Side-chain requirements for a minibinder against a PAS domain S-box protein

This site on the PAS domain S-box protein of Paenibacillus cremeus poses a mixed chemical problem: a binder has to pair with open strand edges, cover nonpolar side chains on the neighbouring helices and accommodate the charges around them. All binding effects described here are estimated from computed structures, and none has been tested by experiment.

Target sequence: MSMTEFNLDTSLLFEALEQSQALIVFDPQGNIRWANHNFSKVVGYSTQDLQNMHHRQLCHSSFSTSEEYVIFWENLRNGIAFHDKVQRITKSRQPIWLEASTHL

Starting binder sequence: SVSFEDFGLIPIIILDDDDEIIAITFERPLGASNYSREEVERRIRLFEEFAKNEPEEFKDLLKRLKEKYQ

Backbone model:
């Protein structure tokens, strides 16, 4: 089945991603490539600032300096499935707790 | 005011230096969410099917989003 009709709806997908989801993109070393406005608003960093940041700067230092952090990134790079509770830290140093899962 | 609970799902995408997709993972709020479990799962399947079946269109979408925020 062709995805041609799906491609014709790309504008609707684009708008939905902008309005309904917080989205972030990394390189394999954990540097932030970019994030959308919704992600920026929740974590308190501007989209421009985020592009100069590393994933570790969104984590509590006890995690980001641990062996578990190295393994976390190795698993992500290799597409290894995991399911875990994770913590992110905003610019104002407020914790946000999330459930993370890998599906590829 | 906006919080992660307002979105239900946070796709996290890892791209290599050639903008090829290495991994997609998902994060979601713990506890109560504004979205049903079924709706979140449907969004994950749509995202994965799009990335799998139309990889060039998916990369074009990511490029358009990137340009908006740079």
């Amino acid at each position: 089945m062709s995805m041609t009709e799906f491609n014709l709806d790309t504008s609707l997908l684009f708008e939905a991603l902008e309005q309904s989801q917080a989205l972030i993109v990394f390189d394999p070393q954990g540097n932030i490539r970019w994030a959308n406005h919704n992600f920026s608003k929740v974590v308190g960093y501007s989209t421009q600032d985020l592009q100069n940041m590393h994933h570790r700067q969104l984590c509590h230092s006890s995690f980001s300096t641990s062996e578990e952090y190295v393994i976390f990134w190795e698993n992500l790079r290799n597409g290894i499935a995991f399911h875990d509770k994770v913590q992110r830290i905003t610019k104002s140093r407020q914790p946000i707790w999330l459930e993370a899962s890998t599906h590829l | 005011s906006v919080s992660f609970e307002d979105f239900g799902l946070i796709p996290i995408i890892i791209l290599d230096d050639d903008d090829e997709i290495i991994a997609i993972t998902f994060e979601r709020p713990l506890g109560a969410s504004n979205y049903s479990r079924e709706e979140v799962e449907r969004r994950i399947r749509l995202f994965e099917e799009f990335a799998k079946n139309e990889p060039e269109e998916f990369k074009d979408l990511l490029k358009r989003l990137k340009e908006k925020y740079q």

The 70-residue binder meets the target through an N-terminal loop, two strands and two helices. Each variant is made from, and compared with, the baseline, meaning the best design so far. Target residues are labelled as such, and all others belong to the binder.

1. With p.Glu54Gly, p.Leu62Val and p.Lys66Arg, the design is far less likely to bind, by the model. In the baseline, Leu62 and Lys66 of the second helix rest against target Trp34, while loop residue Glu54 has no steady partner. The variant cannot be placed reliably on the target, so its contacts offer no explanation. The starting design remains the baseline.

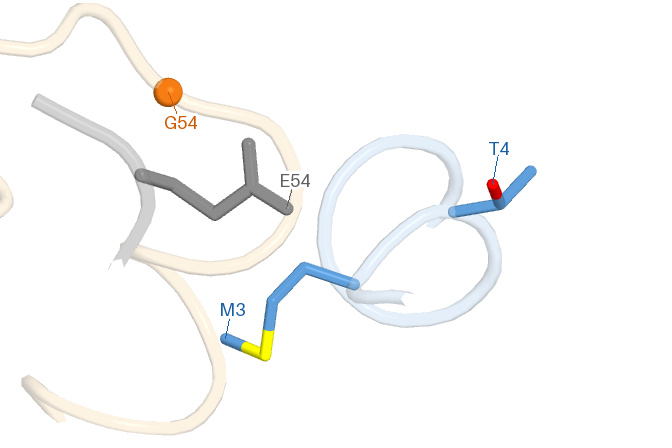
The p.Glu54Gly site and target Met3 and Thr4, with the variant laid onto the baseline pose (old side chain gray, new orange, target residues blue). Dashes in these pictures mark polar contacts in a single prediction; the text follows the consensus of the predictions, so the two can differ.

2. Combining p.Phe7Leu and p.Thr25Asp makes predicted affinity fall sharply. In the N-terminal loop, Leu7 keeps target Ala22 and reaches target Val42 but gives up target Ser20, Gln21 and Asn38. Nearby Phe4 loses target Ala22, Phe39 and Leu98. On the second strand, Asp25 preserves the threonine's contacts and adds a hydrogen bond to the backbone of target Thr102. A loosened loop or a charge beside target Leu76 could be responsible.

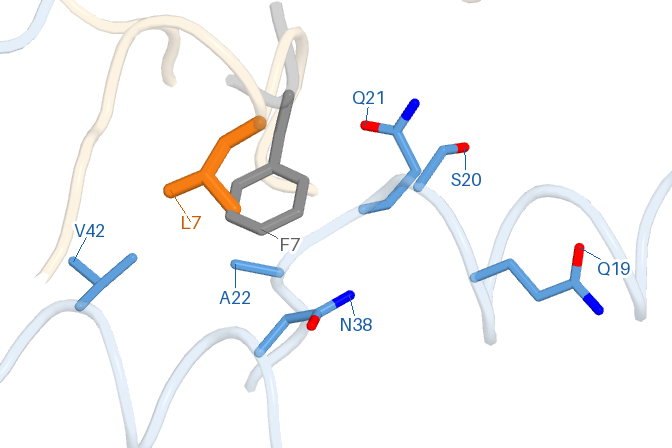
The p.Phe7Leu site with target Ser20, Gln21, Ala22, Asn38 and Val42.

3. The variant carrying p.Thr25His and p.Glu49Arg comes out ahead in the prediction and becomes the baseline. Like threonine, His25 lies against target Leu76 and Thr102 and hydrogen-bonds to the latter, although the bond to the backbone of target Ser101 disappears. An imidazole ring plausibly suits this partly polar patch. Position 49, in the first helix, has no steady contact before or after, and the contacts do not explain the gain.

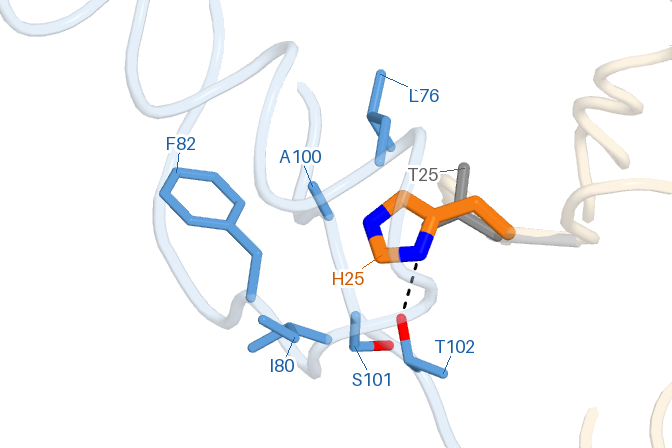
The p.Thr25His site with target Leu76, Ser101 and Thr102.

4. Introducing p.Phe4Tyr and p.Leu65Phe lowers predicted affinity. Tyr4 retains target Val42, Ile96 and Leu98 but loses target Ala22, Phe39 and Val43, suggesting that its hydroxyl fits poorly in this nonpolar pocket. In the second helix, Phe65 keeps the leucine's contacts with target Phe14, Glu18 and Trp34 and adds target Leu17, Leu23 and Asn36. The loss in the loop may outweigh this wider coverage, and the baseline stands.

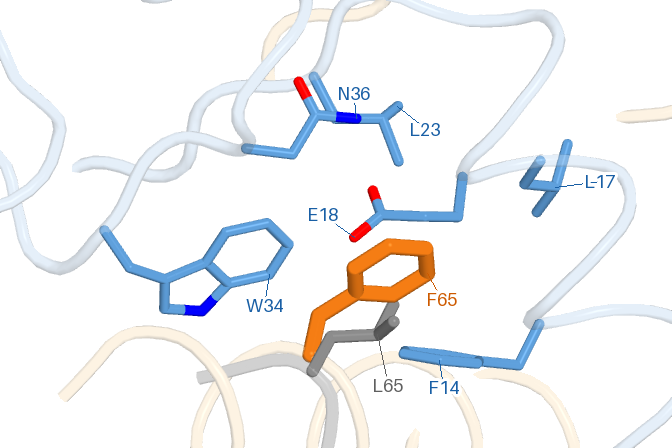
The p.Leu65Phe site with target Phe14, Leu17, Glu18, Leu23, Trp34 and Asn36.

5. Together, p.Phe4Tyr, p.Ile13Val and p.Glu57Lys come out behind in the prediction. Tyr4 again loses target Ala22, Phe39 and Val43. On the first strand, the shorter Val13 keeps its backbone pairing and its contact with target Val25 but no longer reaches target Leu23. Lys57, in the second helix, meets target Phe6, whereas glutamate only grazes target Asn7. Poorer filling of the pocket at position 4 is a plausible contributor.

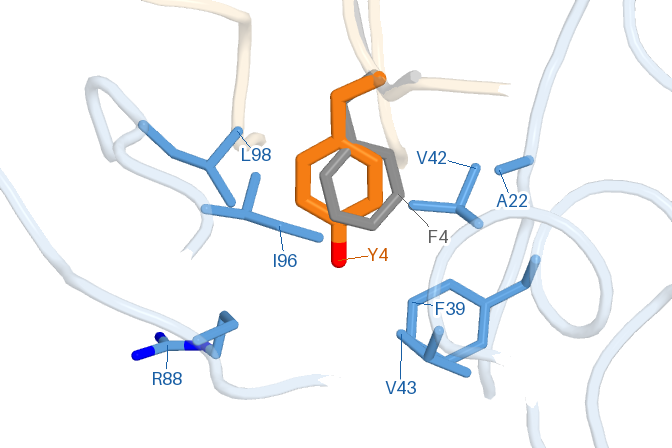
The p.Phe4Tyr site with target Ala22, Phe39, Val42, Val43, Ile96 and Leu98.

6. A variant with p.Phe7Leu and p.Ile13Leu is less likely to bind, by the model. Leu13 reproduces the isoleucine's packing and backbone bonds. Leu7 holds target Gln21 and Val42 but loses target Ser20 and Asn38, and Phe4 parts from target Ala22, Phe39 and Val43. The ring at position 7 may therefore help seat Phe4 as well as covering surface itself.

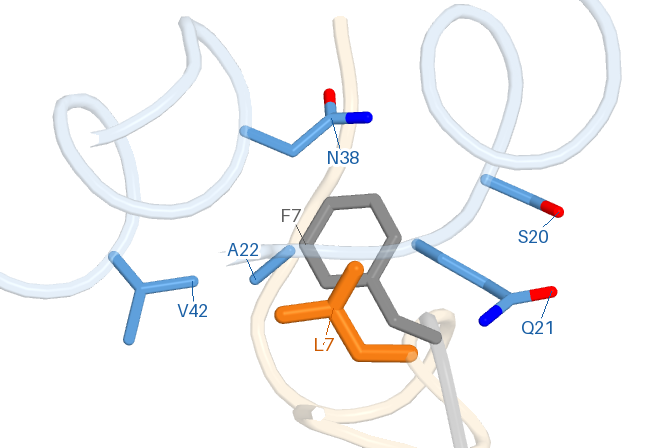
The p.Phe7Leu site beside target Ser20, Gln21, Asn38 and Val42.

7. With p.Phe50Leu, p.Glu54Asn and p.Leu65Phe, predicted affinity rises, and all three enter the baseline. Leu50, in the first helix, contacts target Leu8 and Leu13 in place of target Thr10 and Phe14, while position 54 remains peripheral. Phe65 adds target Leu17 and Leu23 to the leucine's contacts, consistent with a larger ring filling a broad hydrophobic patch. Elsewhere, Arg43 gains hydrogen bonds to target Ser20 and Gln21, and the Leu9 backbone bonds to target Gln21, although Pro11 loses its backbone pairing with target Ile24. No single mutation can be given the credit.

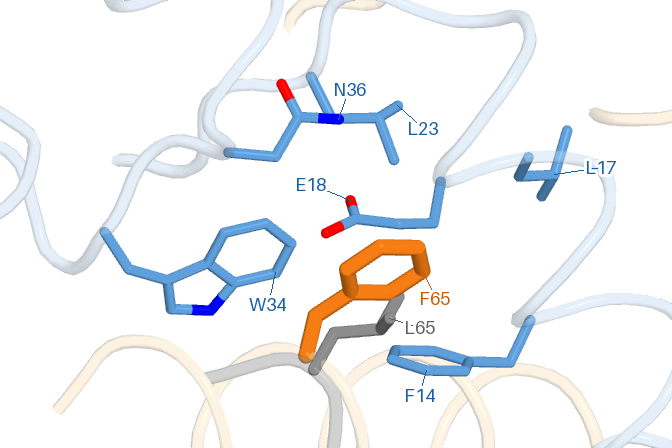
The p.Leu65Phe site among target Phe14, Leu17, Glu18, Leu23 and Trp34.

8. The pair p.Pro29Ile and p.Leu46Glu comes out far behind in the prediction. On the second strand, Pro29 only skims target Trp97 and Leu98, whereas Ile29 presses against target Val42 and Leu98. Phe4 meanwhile loses target Phe39 and Val42, so the isoleucine may compete with it for space. In the first helix, Glu46 stays at the edge of target Leu13, bringing a charge near nonpolar surface.

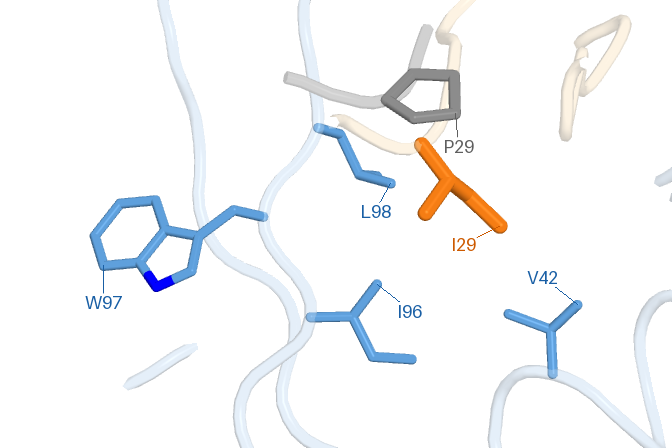
The p.Pro29Ile site with target Val42, Ile96, Trp97 and Leu98.

9. Applying p.Phe4Tyr and p.Ile13Val to the present baseline makes binding less likely, by the model. Tyr4 once more lacks the phenylalanine's contacts with target Ala22, Phe39 and Val43. Val13 gains a backbone bond to target Ile24 but loses its packing against target Val25. The recurring pattern suggests that the pocket disfavours a hydroxyl, although the tyrosine is not tested alone.

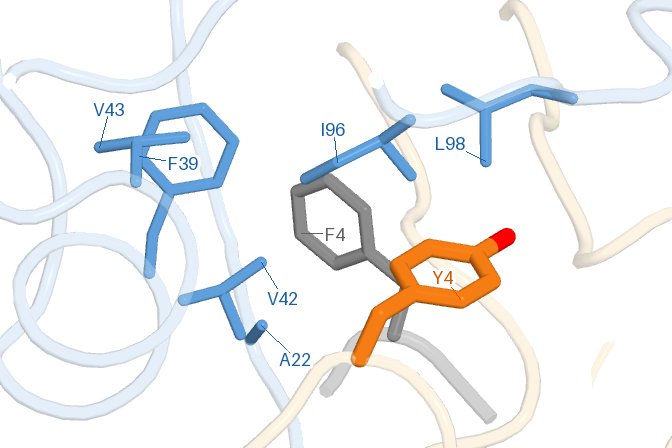
The p.Phe4Tyr site among target Ala22, Phe39, Val42, Val43, Ile96 and Leu98.

10. When p.Val2Ala, p.Ala23Leu and p.Arg64Lys are combined, predicted affinity falls. Ala2 in the loop adds target Val42, and Leu23 on the second strand settles against target Leu76 and Thr102, where alanine makes little contact. In the second helix, Arg64 hydrogen-bonds to target Thr10 and lies along target Thr10, Ser11 and Phe14, but lysine keeps only target Phe14. Asp60 also loses its bond to target Thr10. The reach and bonding capacity of the guanidinium group may matter more than the added packing.

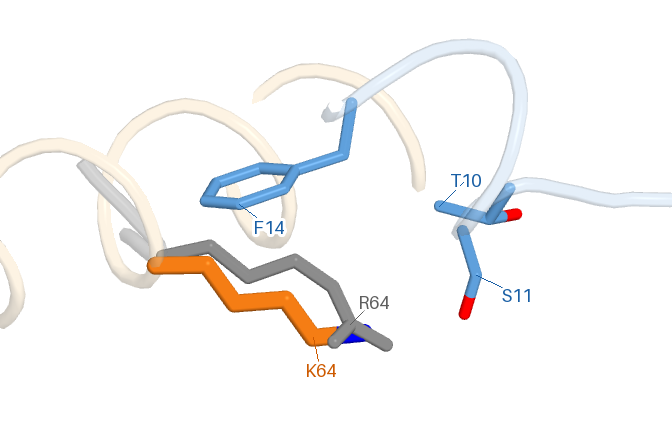
The p.Arg64Lys site with target Thr10, Ser11 and Phe14.

11. The variant bearing p.Pro11Leu, p.Arg28Pro and p.Tyr69Phe is much less likely to bind, by the model. On the first strand, Leu11 gains backbone bonds to target Ala22 and Ile24. On the second, Pro28 loses the arginine's backbone pairing with target Glu99, as might be expected without an amide hydrogen. Near the end of the second helix, Phe69 loses the hydrogen bonds to target Glu18, His37 and Gln51 and sits against target Trp34, Ala35 and Thr47. The whole pose shifts and Phe4 loses part of its pocket, which obscures the individual effects.

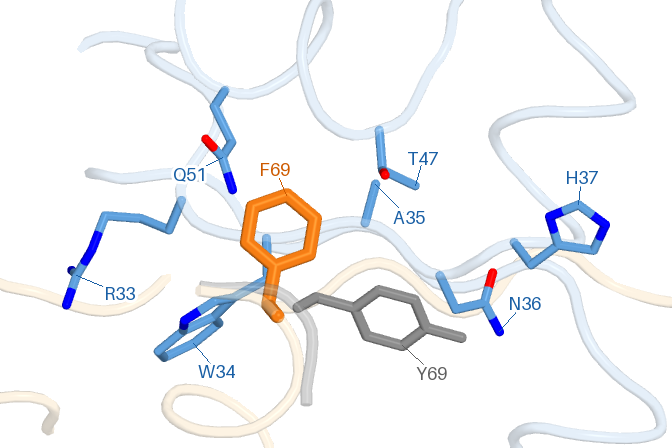
The p.Tyr69Phe site with target Trp34, Ala35, His37, Thr47 and Gln51.

12. The mutations p.Ile13Leu, p.Ile44Leu and p.Glu48Leu put the design behind in the prediction. Leu13 adds target Leu23 and a backbone bond to target Ile24. In the first helix, Leu44 closes on target His103 and Leu48 extends to target Leu104. However, target Gln21 loses its hydrogen bonds to Leu9 and Arg43 and its contact with Phe47. The extra hydrophobic packing appears not to compensate.

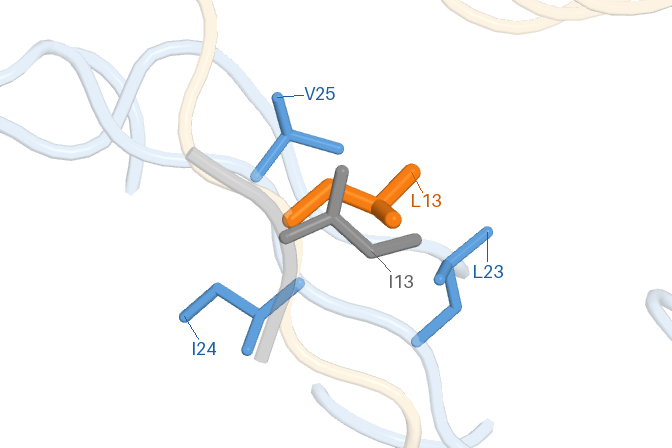
The p.Ile13Leu site with target Leu23, Ile24 and Val25.

13. With p.Leu30Glu and p.Tyr69Phe, predicted affinity falls steeply. In the loop after the second strand, Glu30 gains a salt bridge to target Lys85 and a backbone bond to target Trp97 but gives up the leucine's contacts with target Leu98 and Glu99. Phe69 stays against target Glu18, Asn36 and His37 without the tyrosine's hydrogen bonds, and Asp17 loses its salt bridge to target Arg33. The missing hydroxyl, the reduced nonpolar cover or both could account for the result.

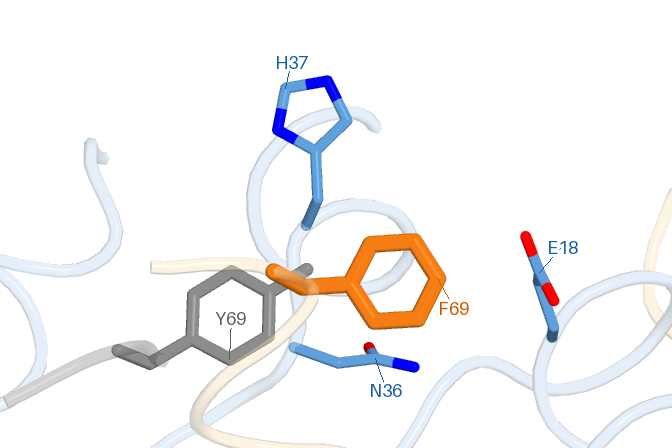
The p.Tyr69Phe site with target Glu18, Asn36 and His37, the baseline binder laid onto the variant's pose.

14. The combination of p.Phe7Leu, p.Arg43Ile and p.Phe47Pro comes out far behind in the prediction. Leu7 covers less surface than the ring, and Phe4 loses target Phe39 and Val43. Ile43 cannot make the arginine's side-chain hydrogen bonds to target Ser20 and Gln21. Pro47 touches target Leu13 instead of target Leu17, Gln21 and Leu23, and may also distort the first helix. All three mutations thus disturb the region around target Gln21.

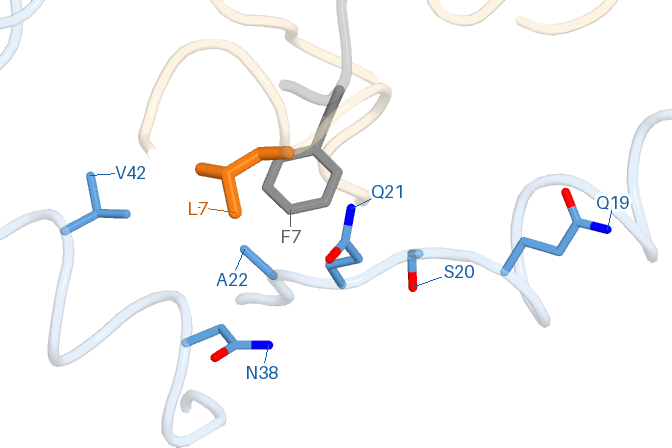
The p.Phe7Leu site near target Ser20, Gln21, Ala22, Asn38 and Val42.

15. Pairing p.Ile13Met with p.Leu62Arg produces a large fall in predicted affinity. Met13 keeps the isoleucine's contacts and adds target Leu23 and a backbone bond to target Ile24. Arg62 abandons the leucine's contact with target Trp34 and approaches target Arg33, where repulsion between positive charges is a likely penalty. The hydrogen bonds from Leu9 and Arg43 to target Gln21 also disappear.

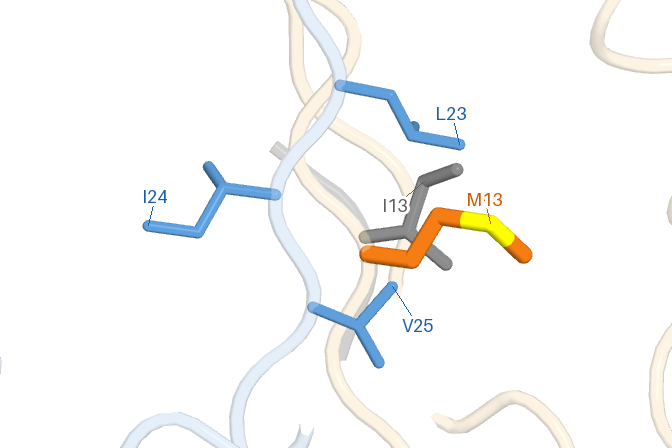
The p.Ile13Met site with target Leu23, Ile24 and Val25.

16. A design with p.Leu9Ala and p.Ile24Ser is far less likely to bind, by the model. Ala9 preserves the loop's backbone bond to target Gln21, and Ser24 on the second strand loses only a glancing contact with target Leu104. These local changes do not explain so large an effect. Phe47 loses target Gln21 and Leu23, so the larger side chains may act indirectly by supporting the binder's fold.

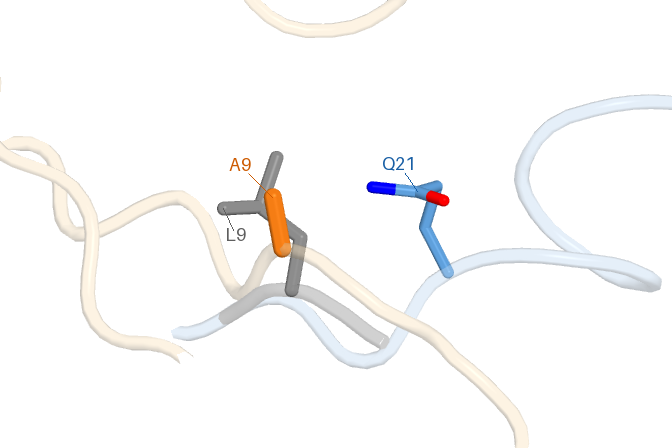
The p.Leu9Ala site with target Gln21.

The best design overall is variant 7, which carries p.Thr25His, p.Glu49Arg, p.Phe50Leu, p.Glu54Asn and p.Leu65Phe. It comes out ahead of the starting design in the prediction, and its interface is modelled with confidence.

Final binder sequence: SVSFEDFGLIPIIILDDDDEIIAIHFERPLGASNYSREEVERRIRLFERLAKNNPEEFKDLLKRFKEKYQ

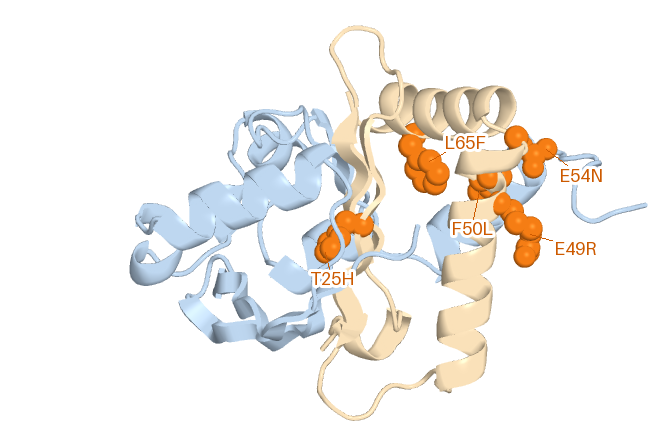
The final complex, with the target pale blue, the binder pale orange and side chains that differ from the start as orange spheres.

The predictions favour a binder whose strands pair with the backbone at target Phe26, Glu99 and Ser101, flanked by aromatic side chains. Phe4 fills the pocket around target Phe39 and Val43, apparently supported by Phe7, while Phe47 and Phe65 cover target Leu17 and Leu23. Leucines at positions 30, 50 and 62 supply further nonpolar cover. The favoured polar groups have specific partners: His25 with target Thr102, Arg43 with target Ser20 and Gln21, Arg64 with target Thr10, and Tyr69 with target Glu18. Salt bridges from Asp17 and Asp19 to target Arg33, Glu27 to target Arg88 and Lys68 to target Glu18 are present but not probed by mutation.

Because every variant combines mutations, preferences at single positions remain inferences. The predictions argue against tyrosine at position 4, leucine at 7, lysine at 64, phenylalanine at 69 and a positive charge at 62 beside target Arg33. They also disfavour new prolines within the second strand or first helix, crowding from position 29, and trimming at positions 9 and 24. Above all, they favour added packing that leaves the Phe4 pocket filled and the surrounding side-chain hydrogen bonds in place.